How does a small helical protein hold on to a helix whose exposed face mixes hydrocarbon with charge? Nonpolar side chains gain from being covered, while charged ones give up favorable contact with water when a partner closes over them. That is the problem posed by this site on an Smr domain-containing protein from Ignavibacteriota.

Target sequence: MHNYIYTLDIAHPPVSSDEAEVIMQVEVRKIRNSSSLRVLKIIHGYGSGGRGGTLKTTIRNWLFENRSSFRCMIDGEQANIYNEDIQQMLRECGHNADTDLRSPNRGITIVWVK

Starting binder, 74 residues: MPTEEELRAEARRYLAEFRRLIRRMRERGHGPDDDDDVEFFARFERRLERALARGDRPLVRLIIRLLLDELRRQ

Computed backbone of the complex, before any changes:
Amino acid sequence: MHNYIYTLDIAHPPVSSDEAEVIMQVEVRKIRNSSSLRVLKIIHGYGSGGRGGTLKTTIRNWLFENRSSFRCMIDGEQANIYNEDIQQMLRECGHNADTDLRSPNRGITIVWVK
Amino acid sequence: MPTEEELRAEARRYLAEFRRLIRRMRERGHGPDDDDDVEFFARFERRLERALARGDRPLVRLIIRLLLDELRRQ
Repeated sequence: MHNYIYTLDIAHPPVSSDEAEVIMQVEVRKIRNSSSLRVLKIIHGYGSGGRGGTLKTTIRNWLFENRSSFRCMIDGEQANIYNEDIQQMLRECGHNADTDLRSPNRGITIVWVK
Repeated sequence: MPTEEELRAEARRYLAEFRRLIRRMRERGHGPDDDDDVEFFARFERRLERALARGDRPLVRLIIRLLLDELRRQ
């Protein structure tokens, strides 16, 4: 089974917003240069606890500002089998068993890098 | 555990090596992939300088580690 999704957990334990931006720059580049990885799934949390909401905002703002570096970003809240970007991603990259592609999760963001 | 002064000195040494590497890449004229590498490392240089100015030791340490990892992949 070919797994083209890399899962990055920056919420457990949480990193600072500045650390998150540095990590994002590296991880997007790593996926872009990979021979097998195509998608970055980021676990950032959503607002319970002190830093969850801030980290989510930082990540999504960074992704929007840097959107020329990847094909699209998909908010975890919008992830389901009817999502047009997810359907296109599955068509081009292949099927994947990750349940976050089929069930909304407000603690993640999915980045289709290439 | 390094002092703040030791960390600053270490960071400046890596910045000097990093600038030397960027100059080498530009002089060789390797094409679009080298231009992307120059921009990538230039962004880290700016972030490292800002982190040093703020005294953000965990961020300085993270940036140095990530830069070294990226340099080794080259």

All structures and binding outcomes here are computed predictions, with no affinity measurements behind them.

The target presents nonpolar V22, I23 and V26, with acidic D18, E19 and E21 toward one end, polar Q25 alongside and basic R29 toward the other end. The binder meets this face with its second and third helices. Each mutant is made from the best design so far and compared with it, and replaces it only by doing better.

What does E70->N, in the binder's third helix, do to the starting design?

Prediction: The mutant is expected to be a weaker binder and is set aside. E70 forms a salt bridge with target R29, and with asparagine there the model cannot place the binder confidently. The shorter, neutral side chain probably lacks the reach and charge to hold the arginine.

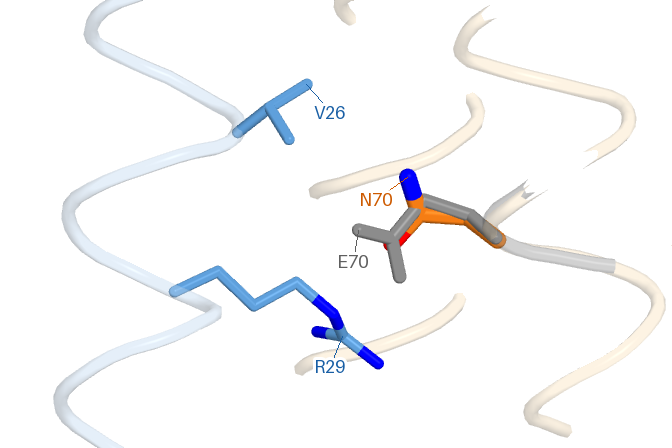
Binder E70->N near target V26 and R29, with the old side chain gray, the new one orange and target residues blue. Only one of the repeated predictions is pictured each time, with dashes for its possible hydrogen bonds; the text follows the consensus of the predictions, so the two can differ.

How does L66->N, one turn earlier in that helix, fare?

Prediction: It is much less likely to bind, by the model, and is dropped. L66 rests against target V22 and V26, whereas the mutant has no reliable docked arrangement. In this version of the binder, a polar amide appears to be a poor replacement for leucine's cover over the valines.

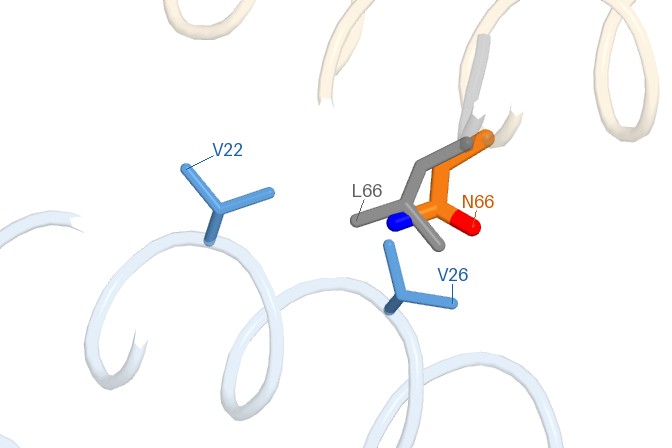
Binder L66->N beside target V22 and V26.

What follows from pairing F40->L in the second helix with L59->V in the third?

Prediction: The pair is predicted to be very harmful and is not kept. Binder F40 lies across target Q25, V26 and R29 and makes a backbone hydrogen bond to Q25, while L59 lies against target D18 and E19. The mutant's placement is uncertain. Both replacements are smaller and may leave gaps, but their effects cannot be separated.

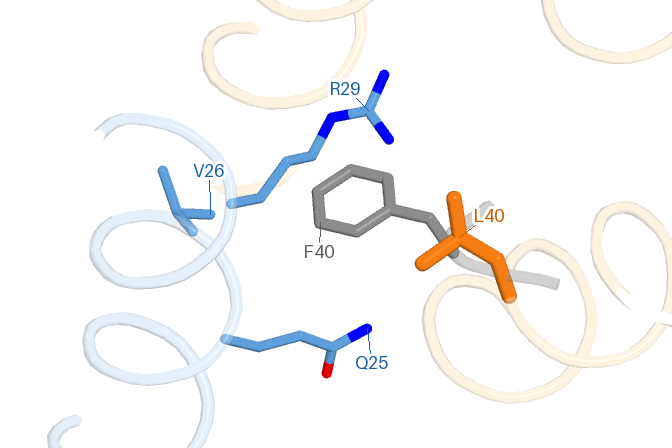
Binder F40->L with target Q25, V26 and R29, the mutant overlaid on the earlier design's pose.

And if the second helix takes R47->V and R54->Q together?

Prediction: This mutant underperforms badly in silico and is discarded. Binder R47 lies along target E21 and V22 and forms a salt bridge with E21, while R54 pairs with target D18. No dependable complex emerges without them. Removing both positive charges facing this acidic patch is a plausible cause, though either substitution could be chiefly responsible.

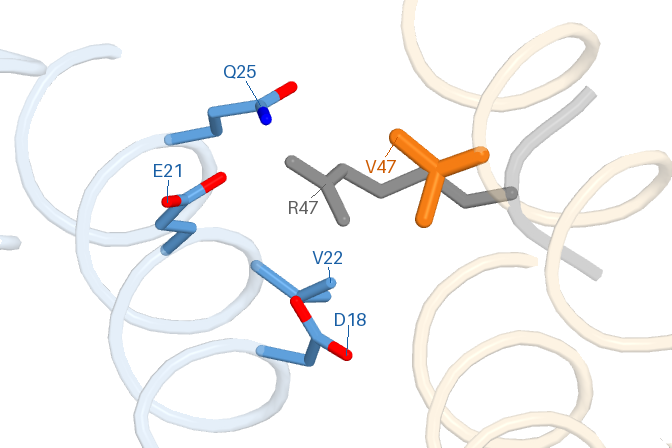
Binder R47->V with target D18, E21, V22 and Q25.

What is the effect of an aromatic ring in the third helix, through L66->F?

Prediction: The substitution is predicted to be harmless but no gain, so leucine stays. The ring touches target V26 but not V22, which binder L62 now reaches. Binder F40 loses contact with V26, and binder R43 with target Q25. The packing seems to rearrange around the larger side chain without improving.

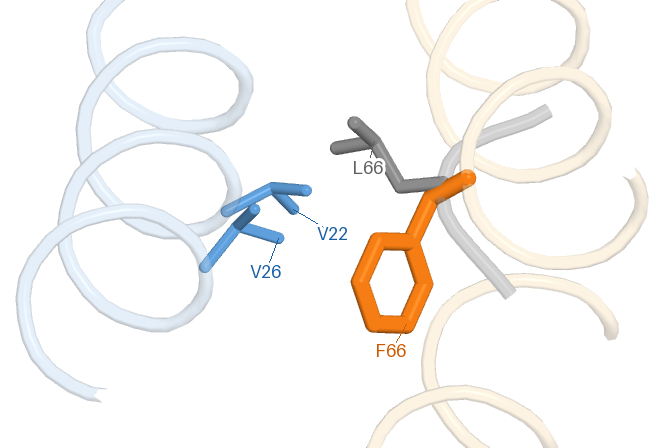
Binder L66->F beside target V22 and V26.

How does the binder respond to D37->A in its second helix?

Prediction: Modelled binding is about unchanged, and the substitution is not adopted. D37 forms a salt bridge with target R29, which alanine only grazes. Neighboring binder D36 takes over the pairing, while binder F40 loses touch with target Q25. A spare carboxylate nearby probably makes up for the missing one.

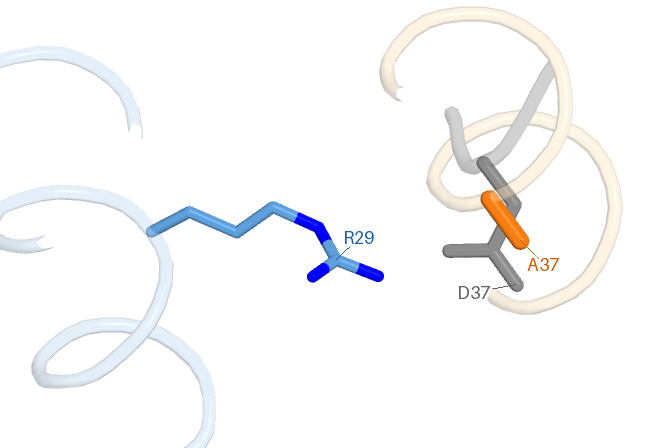
Binder D37->A near target R29.

What comes of two lysines, D56->K in the loop before the third helix and L59->K within it?

Prediction: A much weaker binder is expected, and neither substitution is retained. Binder D56 sits near the like charge of target D18, and L59 contacts target D18 and E19. Lysines look complementary on paper, yet the model finds no convincing fit. Losing leucine's packing may outweigh any attraction, although this pair cannot assign the cause.

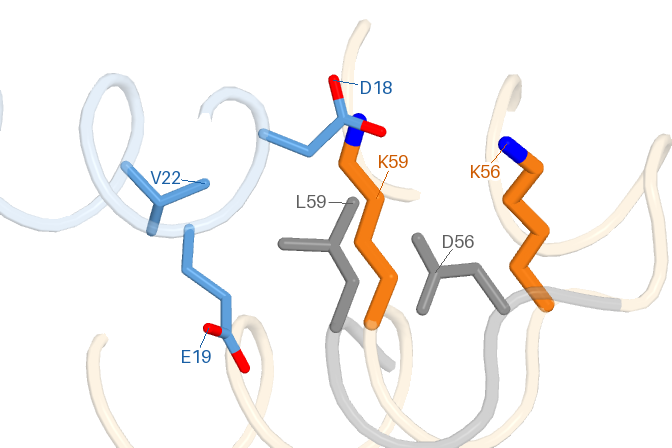
Binder L59->K and D56->K with target D18, E19 and V22.

What happens with R47->K alone?

Prediction: The mutant performs about equally in silico, so arginine remains. Lysine preserves the salt bridge to target E21 and the contact with V22, though it no longer packs against E21, and binder R43 slips off target Q25. A long, positive side chain of either kind seems to serve here.

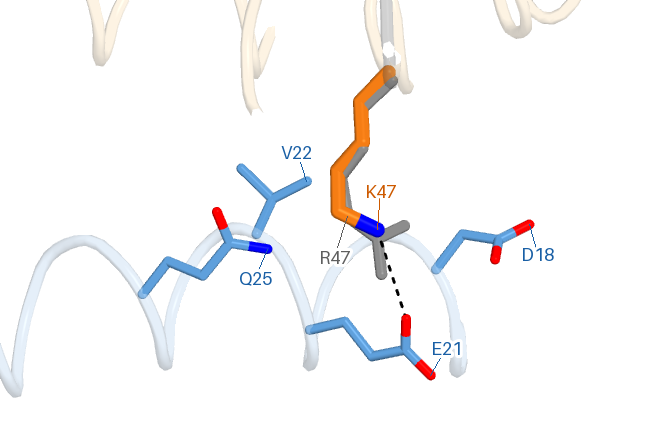
Binder R47->K with target D18, E21, V22 and Q25.

How does the charge reversal R54->D turn out?

Prediction: It is predicted to be harmless, with no advantage to carry forward. The salt bridge to target D18 disappears, and aspartate makes no lasting contact with the target. That bridge therefore looks dispensable, which points suspicion for the earlier double mutant toward R47->V without proving it.

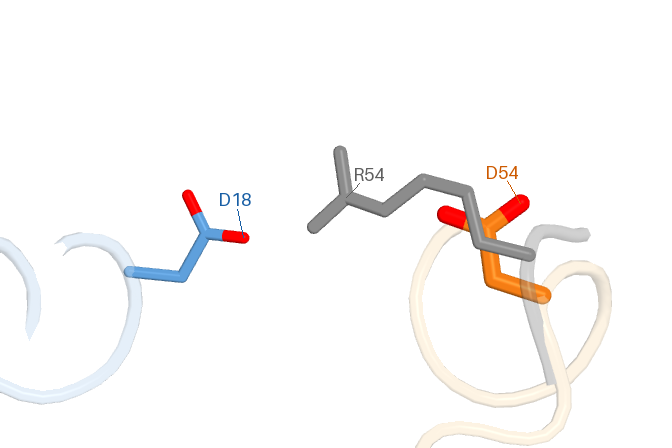
Binder R54->D near target D18.

What does F44->M, in the middle of the second helix, do?

Prediction: The modelled interface improves, and this mutant becomes the best design so far. Binder F44 touches target V22, Q25 and V26, while methionine keeps only V22. A flexible nonpolar chain may let the helices settle more comfortably than a rigid ring does, but the contacts alone do not explain the gain.

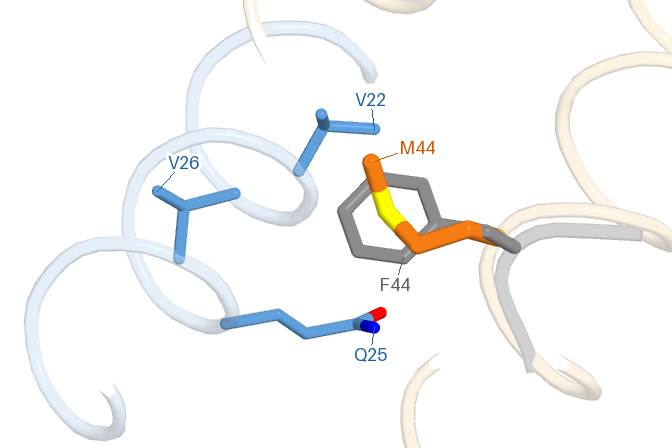
Binder F44->M with target V22, Q25 and V26.

With M44 in place, what is the result of L66->N?

Prediction: This time the mutant is about as likely to bind as its parent, by the model, and leucine is retained. Binder L66 now contacts only target V26, and asparagine does the same. The substitution was very damaging alongside F44, so methionine seems to reduce the binder's reliance on position 66, which no longer covers target V22.

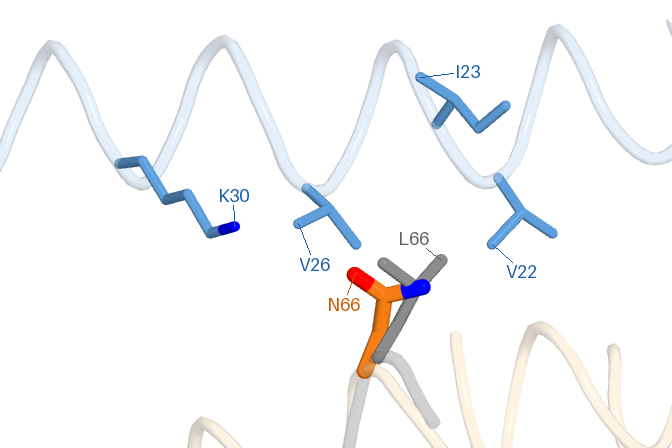
Binder L66->N with target V22, I23, V26 and K30.

How does L59->R fare by itself?

Prediction: The modelled interface deteriorates sharply, and the mutant is rejected. Leucine lies against target D18 and E19, but with arginine no trustworthy pose is found, despite the opposite charges. The position probably needs leucine's nonpolar shape. That would also fit the losses with valine and lysine, though each came with a second substitution.

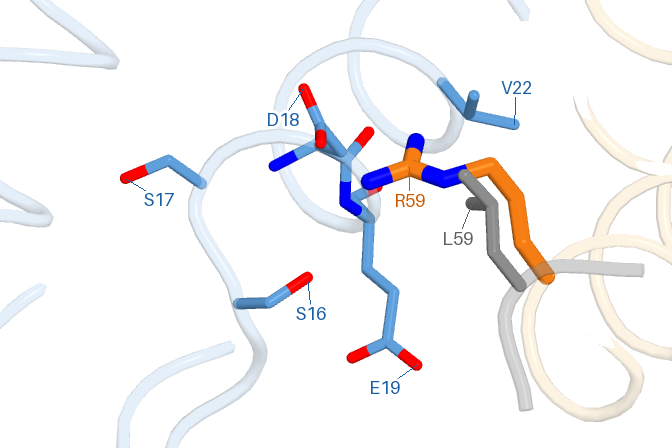
Binder L59->R with target S16, S17, D18, E19 and V22, the mutant overlaid on the earlier design's pose.

What about D37->Y in the second helix?

Prediction: The mutant is expected to be a weaker binder and goes no further. Tyrosine lies against target R29 in place of the salt bridge. Binder D36 again pairs with R29, and M44 gains contact with target V26, but binder E70 loses its bridge to R29. Since alanine was tolerated in the starting design, the ring's bulk is a likelier cause than the missing charge.

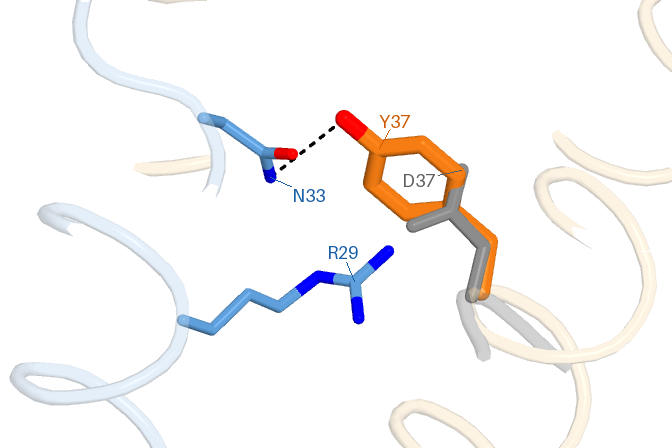
Binder D37->Y near target R29 and N33.

What do D36->A and R43->E, both in the second helix, do together?

Prediction: The double mutant outperforms in silico and is now the best design so far. Alanine gives up the salt bridge that binder D36 makes with target R32 in the parent. Binder R43 lies against target Q25 and hydrogen-bonds to target N66, whereas glutamate merely brushes Q25. Binder M44 shifts from target V22 to Q25. These mostly lost contacts do not account for the gain, and neither substitution can be credited alone.

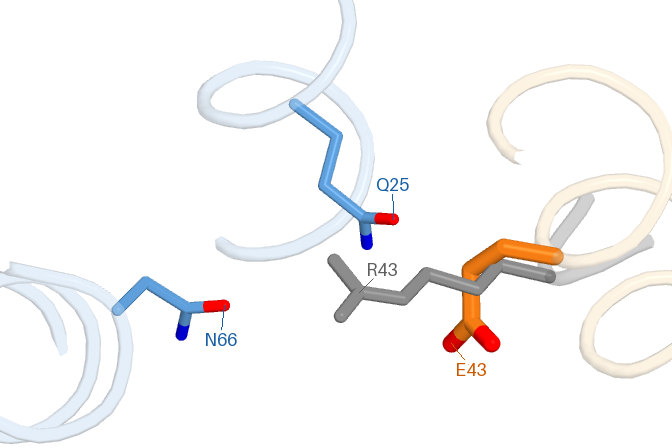
Binder R43->E with target Q25 and N66.

What follows from making position 36 acidic again, with A36->E?

Prediction: Expected binding is essentially the same, so alanine stays. Alanine has no persistent target contact, and glutamate only skims target R32. Charge at this peripheral position appears to matter little in this design.

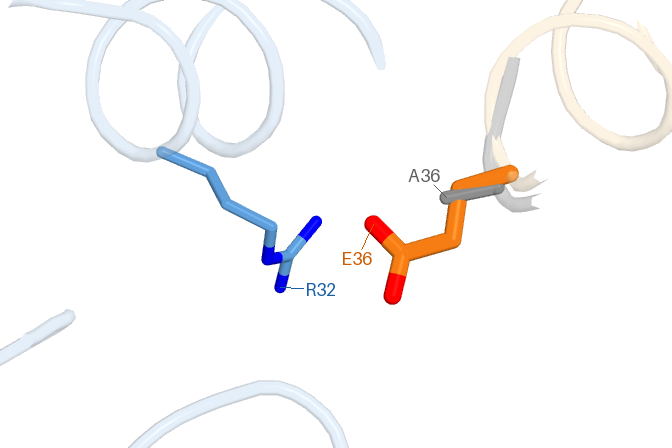
Binder A36->E near target R32.

What is the effect of adding a hydroxyl through F40->Y?

Prediction: The substitution is predicted to be neutral and is left out. Tyrosine covers target Q25, V26 and R29 just as phenylalanine does, while binder M44 moves from Q25 back to V22. The broad aromatic ring they share seems to be the useful feature.

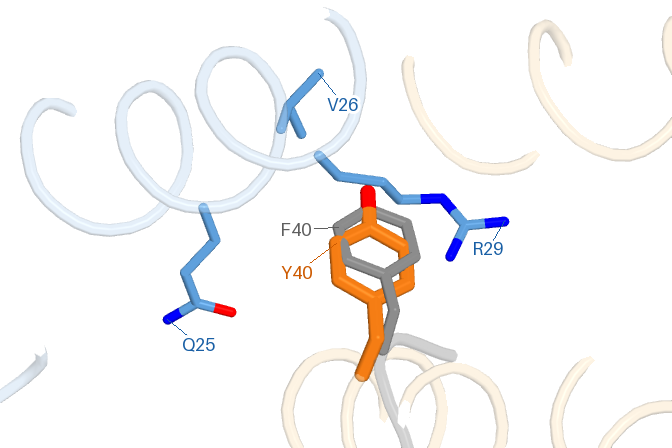
Binder F40->Y with target Q25, V26 and R29.

How does D34->I, near the start of the second helix, turn out?

Prediction: The mutant is expected to be a stronger binder and is kept. Neither side chain makes steady contact with the target, so the interface offers no direct explanation. Removing one charge from a run of aspartates might ease repulsion within the binder, but that is conjecture.

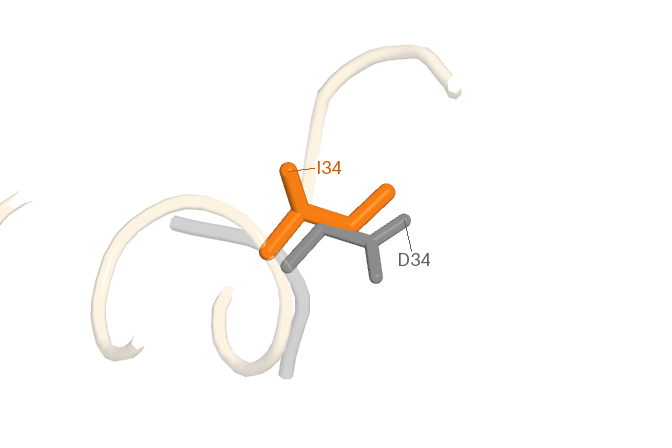
Binder D34->I, with no target residue close enough to be drawn.

That mutant is the best design overall. It carries D34->I, D36->A, R43->E and F44->M, docks confidently in the model and is predicted to be a far better binder than the starting design.

Final sequence: MPTEEELRAEARRYLAEFRRLIRRMRERGHGPDIDADVEFFAEMERRLERALARGDRPLVRLIIRLLLDELRRQ

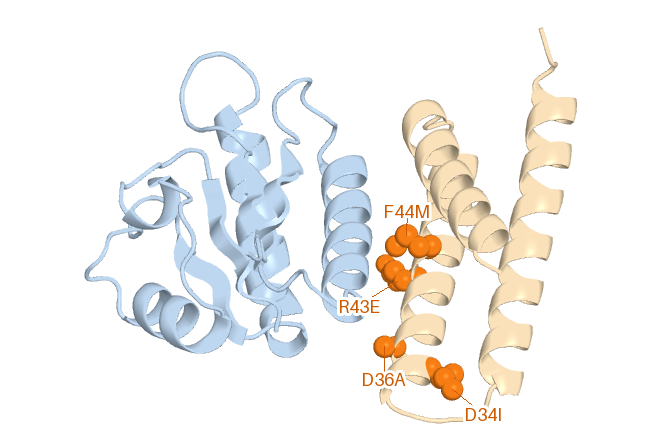
The final complex, with the target pale blue, the binder pale orange and the side chains that differ from the start shown as orange spheres.

For this target, the predictions favor a nonpolar center flanked by complementary charges. Binder L59, L62, I63 and L66 together cover target V22, I23 and V26, with leucine at 59 the choice to preserve, although 62 and 63 are never varied. An aromatic ring at binder position 40 spans target Q25, V26 and R29, and binder F41 also rests on R29 in the final complex. Methionine is preferred to phenylalanine at 44, and with it position 66 tolerates asparagine. On the flanks, the model favors a long positive side chain at binder position 47 for target E21 and glutamate at 70 for target R29, while the salt bridges from binder D37 and R54 each look dispensable.

The predictions argue against a positive charge at 59, a bulky ring at 37, a neutral amide at 70, asparagine at 66 alongside F44, and removing both positive charges at 47 and 54. They also favor isoleucine at 34 and the pairing of A36 with E43, a reminder that a design can improve in the model without gaining contacts.